The target is a peptidase C1A papain C-terminal domain-containing protein from Bilateria.

Target sequence: MMAEIQRGGPIACTIGATPKFELNYTSGVYSEKSNLAFNHIVSVSGWGIEKETNTEYWIVRNSWGEAWGERGWYRVVTSLFENGTGNDYNMAIEKECYYADPDVSNLD

Starting minibinder sequence: DIPPADLREVMETLAEFAREHFERWLGIPGQESEVTVVPTDDPYLFDVRFRAVVPPPGAKTEEDRIRTLRDRLRPVN

A model of the two together, with the target as the first chain:
């Protein structure tokens, strides 16, 4: 995922968004143990490390409006969270992802 | 894994992000723009239309500008 984001920019990924996430997330690096089937699609555009907790995260664009989360964005733990069990805590965001390159330069 | 109907939603998600890139490329940040995704006969191939309708003072670069490109969804993994 990181190599593709670096090369081609954002990728679209599926998540199993929970009611708690939808209703309660406001800011910060999110983690929640869950196993819902995919029900939502988001755009992953970057990653980083939260220095205070040394937690690796994805930078994710959501489609629930700019009033939701961090100006319409959120951060969520990567698969490395909890000794590599992070996919149980990030709504399975790394499970199924797609990219396309709609760069206007492709019109040449 | 993803049903064909959901593939359009995947492309719409990517097109929203590409809209911001398109705005930066044209130099019209913070202006209203629209992205329209039109499926083709190939379930992984989409026509993506970028439209910006922005009339800045003293410039015509932000008039009704429509660019259509054809792009294919590809799995990362």
């Amino acid at each position: 995922m990181m190599a593709e984001i670096q090369r081609g920019g954002p990728i679209a990924c599926t998540i199993g968004a929970t009611p708690k996430f939808e209703l309660n997330y406001t800011s910060g690096v999110y983690s929640e143990k869950s196993n819902l089937a995919f029900n939502h699609i988001v755009s992953v555009s970057g990653w980083g490390i939260e220095k205070e907790t040394n937690t690796e995260y994805w930078i994710v664009r959501n489609s629930w409006g700019e009033a939701w989360g961090e100006r319409g964005w959120y951060r969520v733990v990567t698969s490395l969270f909890e000794n590599g069990t992070g996919n149980d805590y990030n709504m399975a965001i790394e499970k199924e992802c797609y990219y396309a390159d709609p760069d206007v330069s492709n019109l040449d | 894994d993803i049903p064909p109907a959901d593939l359009r939603e995947v492309m719409e998600t990517l097109a929203e992000f590409a809209r911001e890139h398109f705005e930066r490329w044209l130099g019209i940040p913070g202006q209203e723009s629209e992205v329209t995704v039109v499926p083709t006969d190939d379930p992984y191939l989409f026509d993506v239309r970028f439209r910006a309708v922005v009339p800045p003072p003293g410039a015509k670069t932000e008039e009704d500008r429509i660019r259509t490109l054809r792009d294919r969804l590809r799995p990362v993994n």

All structures and binding effects described here come from computation, not measurement.

Would the L14P design bind the target better or worse than the starting binder? Worse, by prediction. In the binder's first helix, L14 rests against target I11, A12, Y99 and A100, whereas the proline design has no reliable placement. Proline probably both disturbs the helix and leaves this nonpolar patch underfilled.

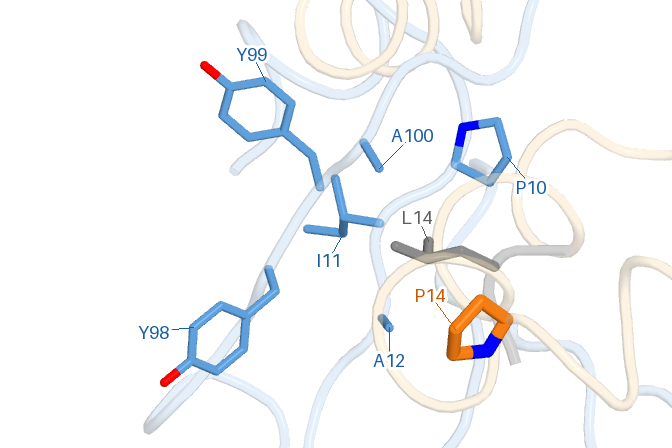
L14P overlaid on the earlier pose near target I11, A12, Y99 and A100, with the old side chain gray, the new one orange and target residues blue. Dashes in these pictures mark polar contacts in a single prediction; the text follows the consensus of the predictions, so the two can differ.

Is the A18H design predicted to bind more strongly than the parent, meaning the best design so far? No, it appears comparable. This helix position trades contact with target P102 for packing and a hydrogen bond to the backbone of target P10, perhaps an even exchange. The swap is not kept.

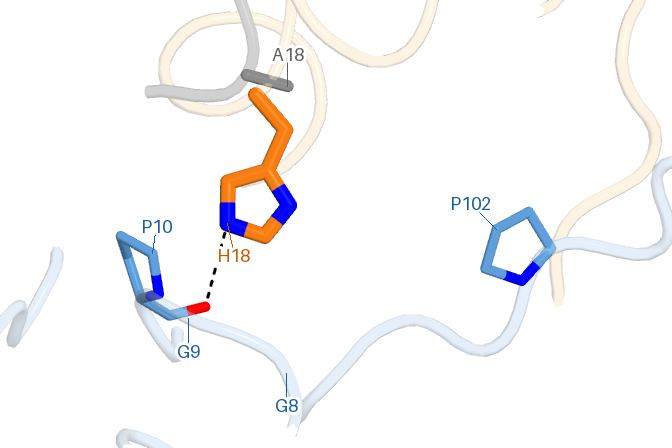
A18H beside target P10 and P102.

What is the verdict on W25E? It is predicted to be detrimental. The helix residue W25 lies against target V104, and with glutamate there the binder cannot be placed with confidence. A charged group probably makes a poor partner for valine.

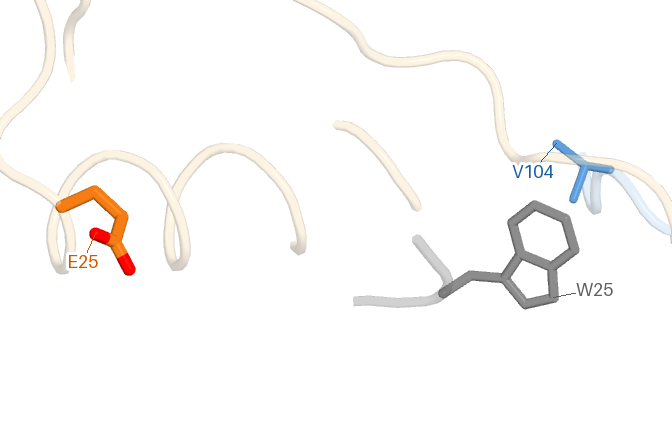
W25E overlaid on the earlier pose near target V104.

Would the D6M design bind the target better or worse than the parent? Better, in the model. On the binder's helix, aspartate touches target F38, while methionine reaches both F38 and I41, a greasy pair that likely prefers a nonpolar neighbor. Elsewhere some packing is lost, but binder R70 and R72 gain backbone hydrogen bonds to target D103 and D101. This design becomes the parent.

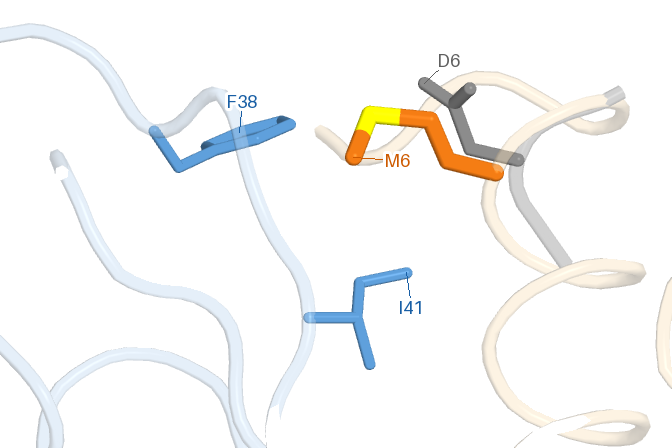
D6M with target F38 and I41.

Is P75K expected to strengthen binding? No, it looks much the same. In the binder's third strand, lysine preserves proline's contact with target Y98 and adds a salt bridge to target E96. Binder F17 meanwhile loses target S43 and R61, which may offset the gain. The parent stands.

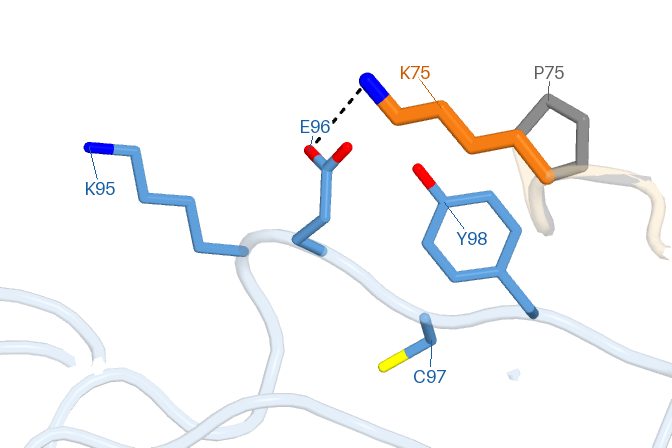
P75K near target E96 and Y98.

How does P75A fare? It is computed to be strongly detrimental. Proline touches target Y98, but the alanine design yields no dependable pose. Since lysine also reaches Y98 and is tolerated, alanine may offer too little side chain, though that contact alone hardly explains so large a drop.

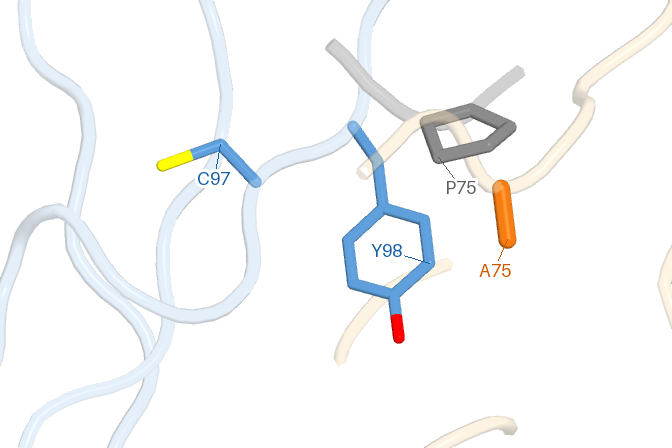
P75A near target C97 and Y98.

Would M11Y/L14M/R74Y bind better or worse than the parent? Far worse, by prediction. In the parent's helix, M11 grazes target A100 and L14 fills the patch around target I11, while R74 on the strand forms a salt bridge with target D101. The new design has no trustworthy pose. Altered packing or the missing charge could matter, but no single swap can be blamed.

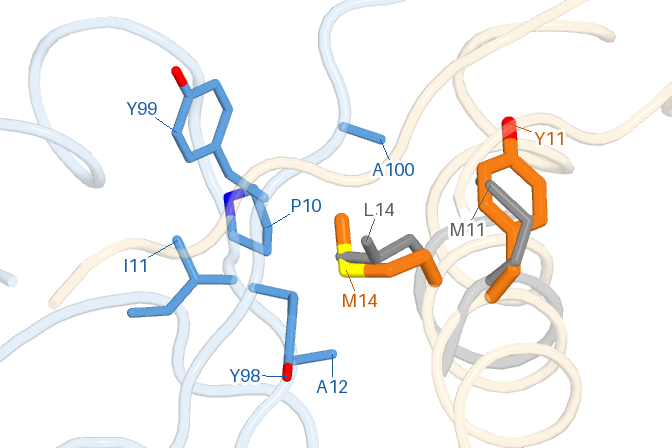
L14M and M11Y among target I11, A12, Y99 and A100.

Is the D71V design predicted to bind more strongly? Yes, it appears to, and it becomes the parent. Both side chains touch target A100 from the binder's third strand, but valine favors strands and plausibly suits that nonpolar neighbor better than a carboxylate does. Helix contacts also shift, with binder F17 leaving target P10 and gaining N62 and S63.

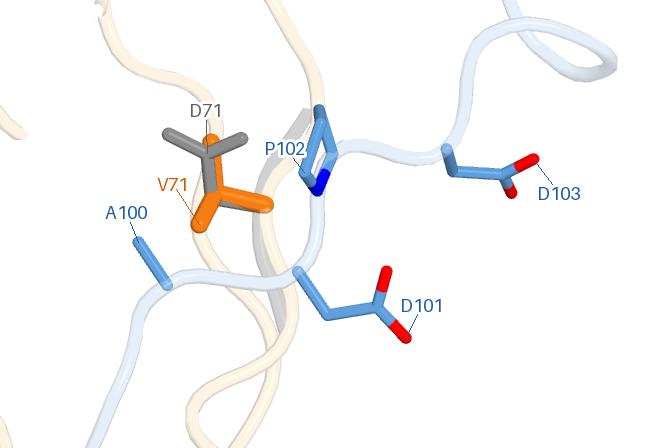
D71V beside target A100, D101 and P102.

What is the verdict on I2L? Neutral, in the model. From the binder's opening loop, isoleucine touches target Y98, and leucine adds target T14, F38 and E96. The wider contact brings no clear predicted benefit, so the parent is unchanged.

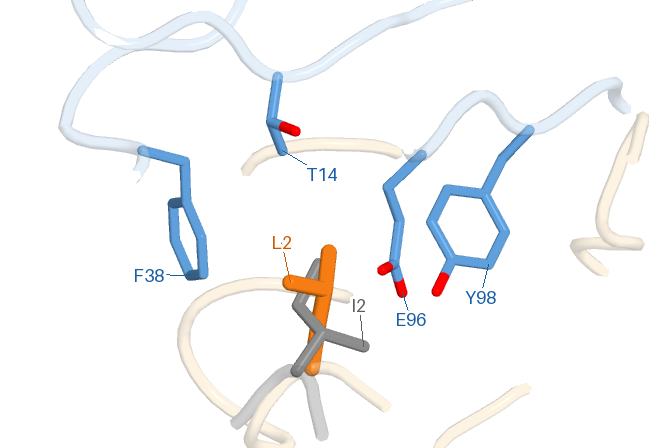
I2L with target T14, F38, E96 and Y98.

Would A18H bind better or worse now that the parent carries D6M/D71V? Worse, as computed. Alanine and histidine both touch target P10. Despite gains elsewhere, binder F17 loses target N62 and S63, and binder H21 loses target G9. The larger side chain may displace its helix neighbors, at a cost that depends on the parent, since the same swap is neutral in the starting binder.

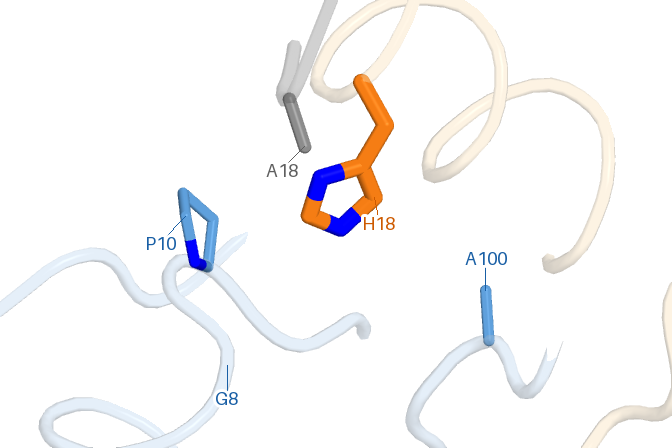
A18H near target G8, P10 and A100.

Is E16K/A18S/Y44R predicted to bind more strongly? No, it appears comparable and is set aside. On the helix, position 16 goes from brushing target R61 to brushing S63, and position 18 eases away from target P10. Loop position 44 only skims target Y98 either way. These contacts may be too marginal to matter, although opposing effects could also cancel.

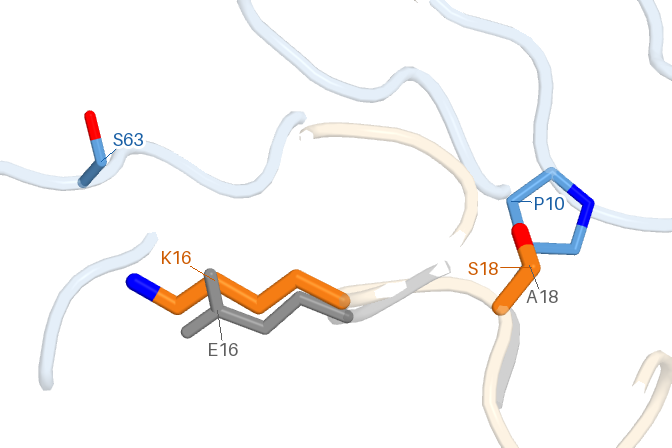
A18S and E16K near target P10 and S63.

How does D1S/I2L/F17A fare? It is predicted to be beneficial, and all three swaps carry forward. Binder S1 brushes target E96, where aspartate has no steady partner, and L2 adds target T14 and E96 to its Y98 contact. Binder F17 lies against the target's polar S43, R61, N62 and S63, whereas A17 touches target P10. Binder T13 also gains target A12 and V42, so removing the ring may let the helix settle. I2L alone is neutral, but the shares of D1S and F17A cannot be separated.

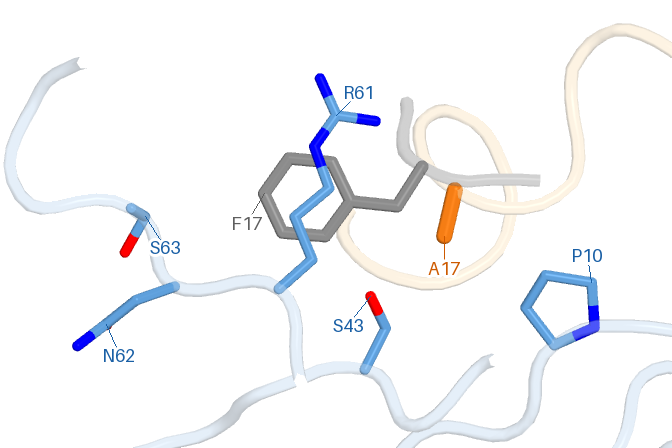
F17A with target P10, S43, R61, N62 and S63.

Would H21R bind better or worse than this parent? Neither, as predicted binding is about the same. The helix histidine skims target G8, G9 and P10, while arginine rests on G8 and hydrogen bonds to its backbone. That bond may only repay the cost of ordering a flexible side chain. H21 stays.

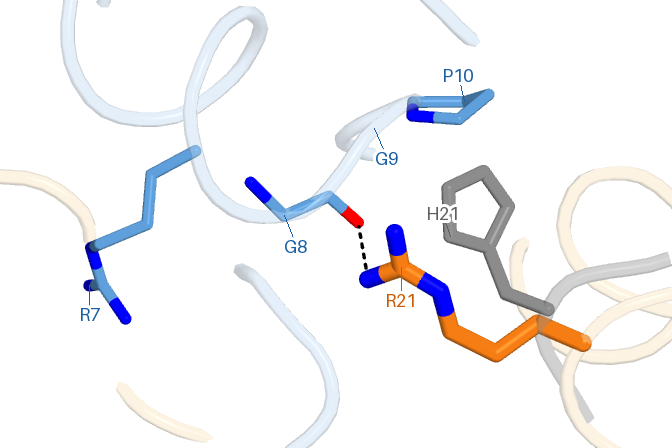
H21R beside target G8, G9 and P10.

Is L69R expected to strengthen binding? No, it appears to weaken it. Leucine on the binder's third strand sits against target P102 and L107, while arginine makes only glancing contact with those residues and N106. Losing nonpolar packing is the likely cost.

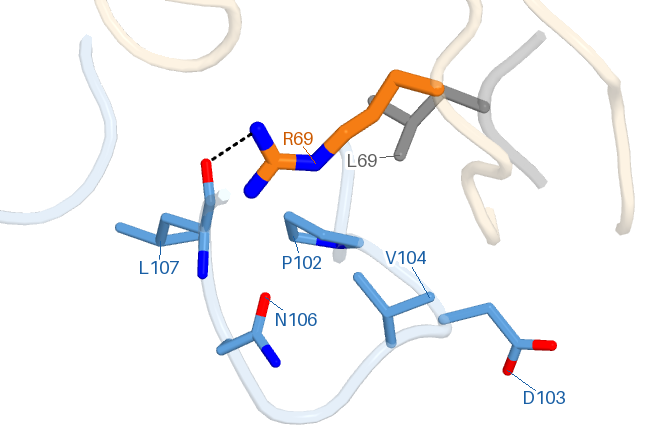
L69R near target P102, N106 and L107.

What is the verdict on L14Y? Detrimental, by prediction. Tyrosine keeps target I11, Y99 and A100, exchanges A12 for P10, and hydrogen bonds to the A100 backbone. Other contacts appear, but binder F22, V71 and R74 lose packing against target A100, P102 and D101, respectively. The ring may be too bulky to fit without disturbing its surroundings.

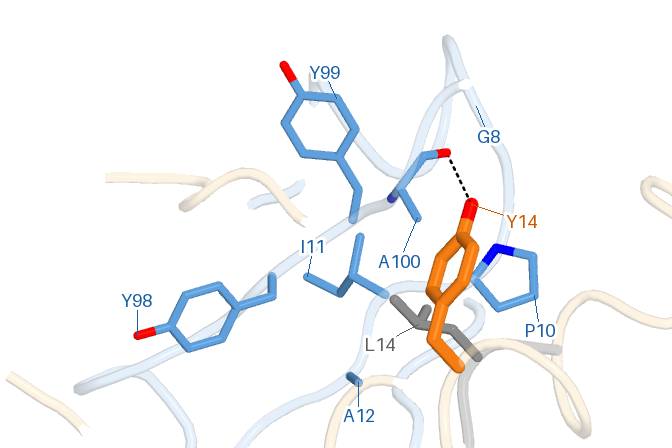
L14Y among target P10, I11, A12, Y99 and A100.

Would W25L bind better or worse than the parent? Better, in the model, and the swap is kept. In this parent tryptophan touches target P102, while leucine reaches both P102 and V104. Taken with W25E, this suggests that the site favors a nonpolar side chain and fits a compact one best.

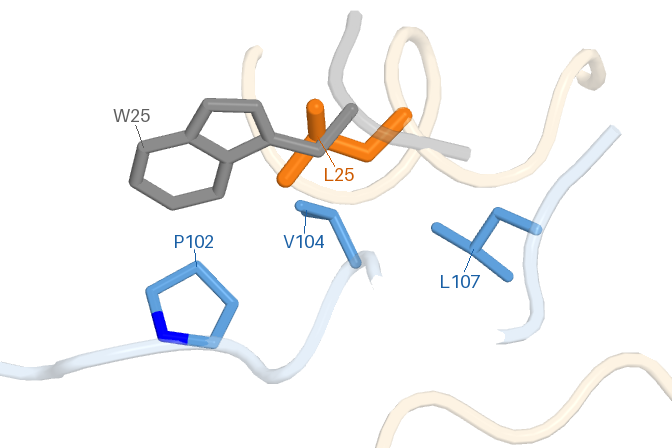
W25L with target P102, V104 and L107.

Is R72M predicted to bind more strongly? No, it appears comparable, and R72 stays. Either residue makes the same backbone hydrogen bond with target D101. Strand pairing uses main-chain atoms, which probably explains why this side chain matters little.

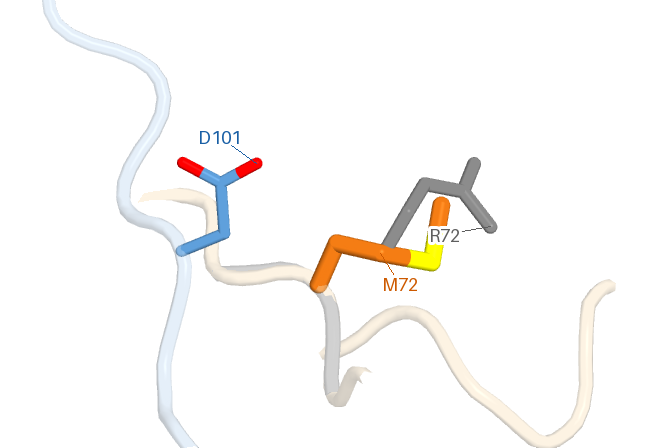
R72M beside target D101.

How does L7E fare? It is computed to be detrimental. The helix leucine leans on target Y98, whereas glutamate finds no lasting partner, and binder L2 and R70 lose packing against target T14 and D103. A charged side chain seems unable to replace leucine against the aromatic ring.

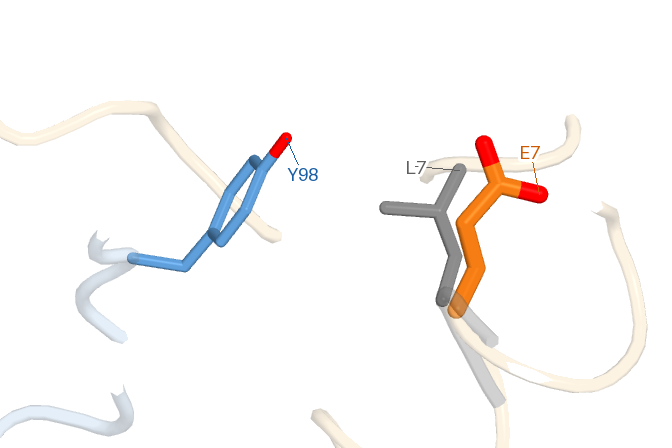
L7E near target Y98.

The best design overall carries D1S/I2L/D6M/F17A/W25L/D71V. It ranks far above the start in predicted binding, and its interface is modelled with confidence.

Final sequence: SLPPAMLREVMETLAEAAREHFERLLGIPGQESEVTVVPTDDPYLFDVRFRAVVPPPGAKTEEDRIRTLRVRLRPVN

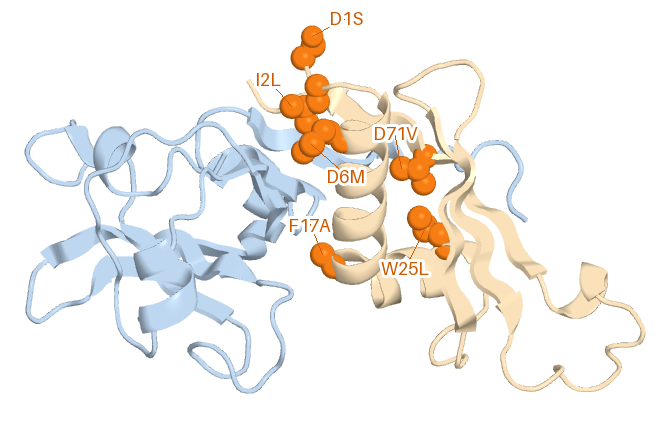
The final complex, with the target pale blue, the binder pale orange and side chains that differ from the start as orange spheres.

The predictions favor a binder that lays a nonpolar helix face on this target and pairs a strand alongside it. On the helix, they favor methionine at 6 against target I41, leucine at 7 against target Y98, and leucine at 25 against target P102 and V104. Position 14 does best with leucine, nestled among target I11, A12, Y99 and A100. Small residues appear to suit 17 and 18, though the evidence for 17 comes only from a combined change.

Along the strand and just beyond it, binder R70, R72, R74 and V76 make backbone hydrogen bonds with target D103, D101, Y99 and C97, and R74 adds a salt bridge to target D101. Here the predictions favor leucine at 69, valine at 71, and proline or lysine over alanine at 75. They disfavor proline or tyrosine at 14, acidic residues at 6, 7, 25 and 71, and arginine at 69. An added hydrogen bond or salt bridge from 18, 21 or 75 brings no predicted gain, while every single swap that helps puts a medium-sized nonpolar side chain against a nonpolar part of the target.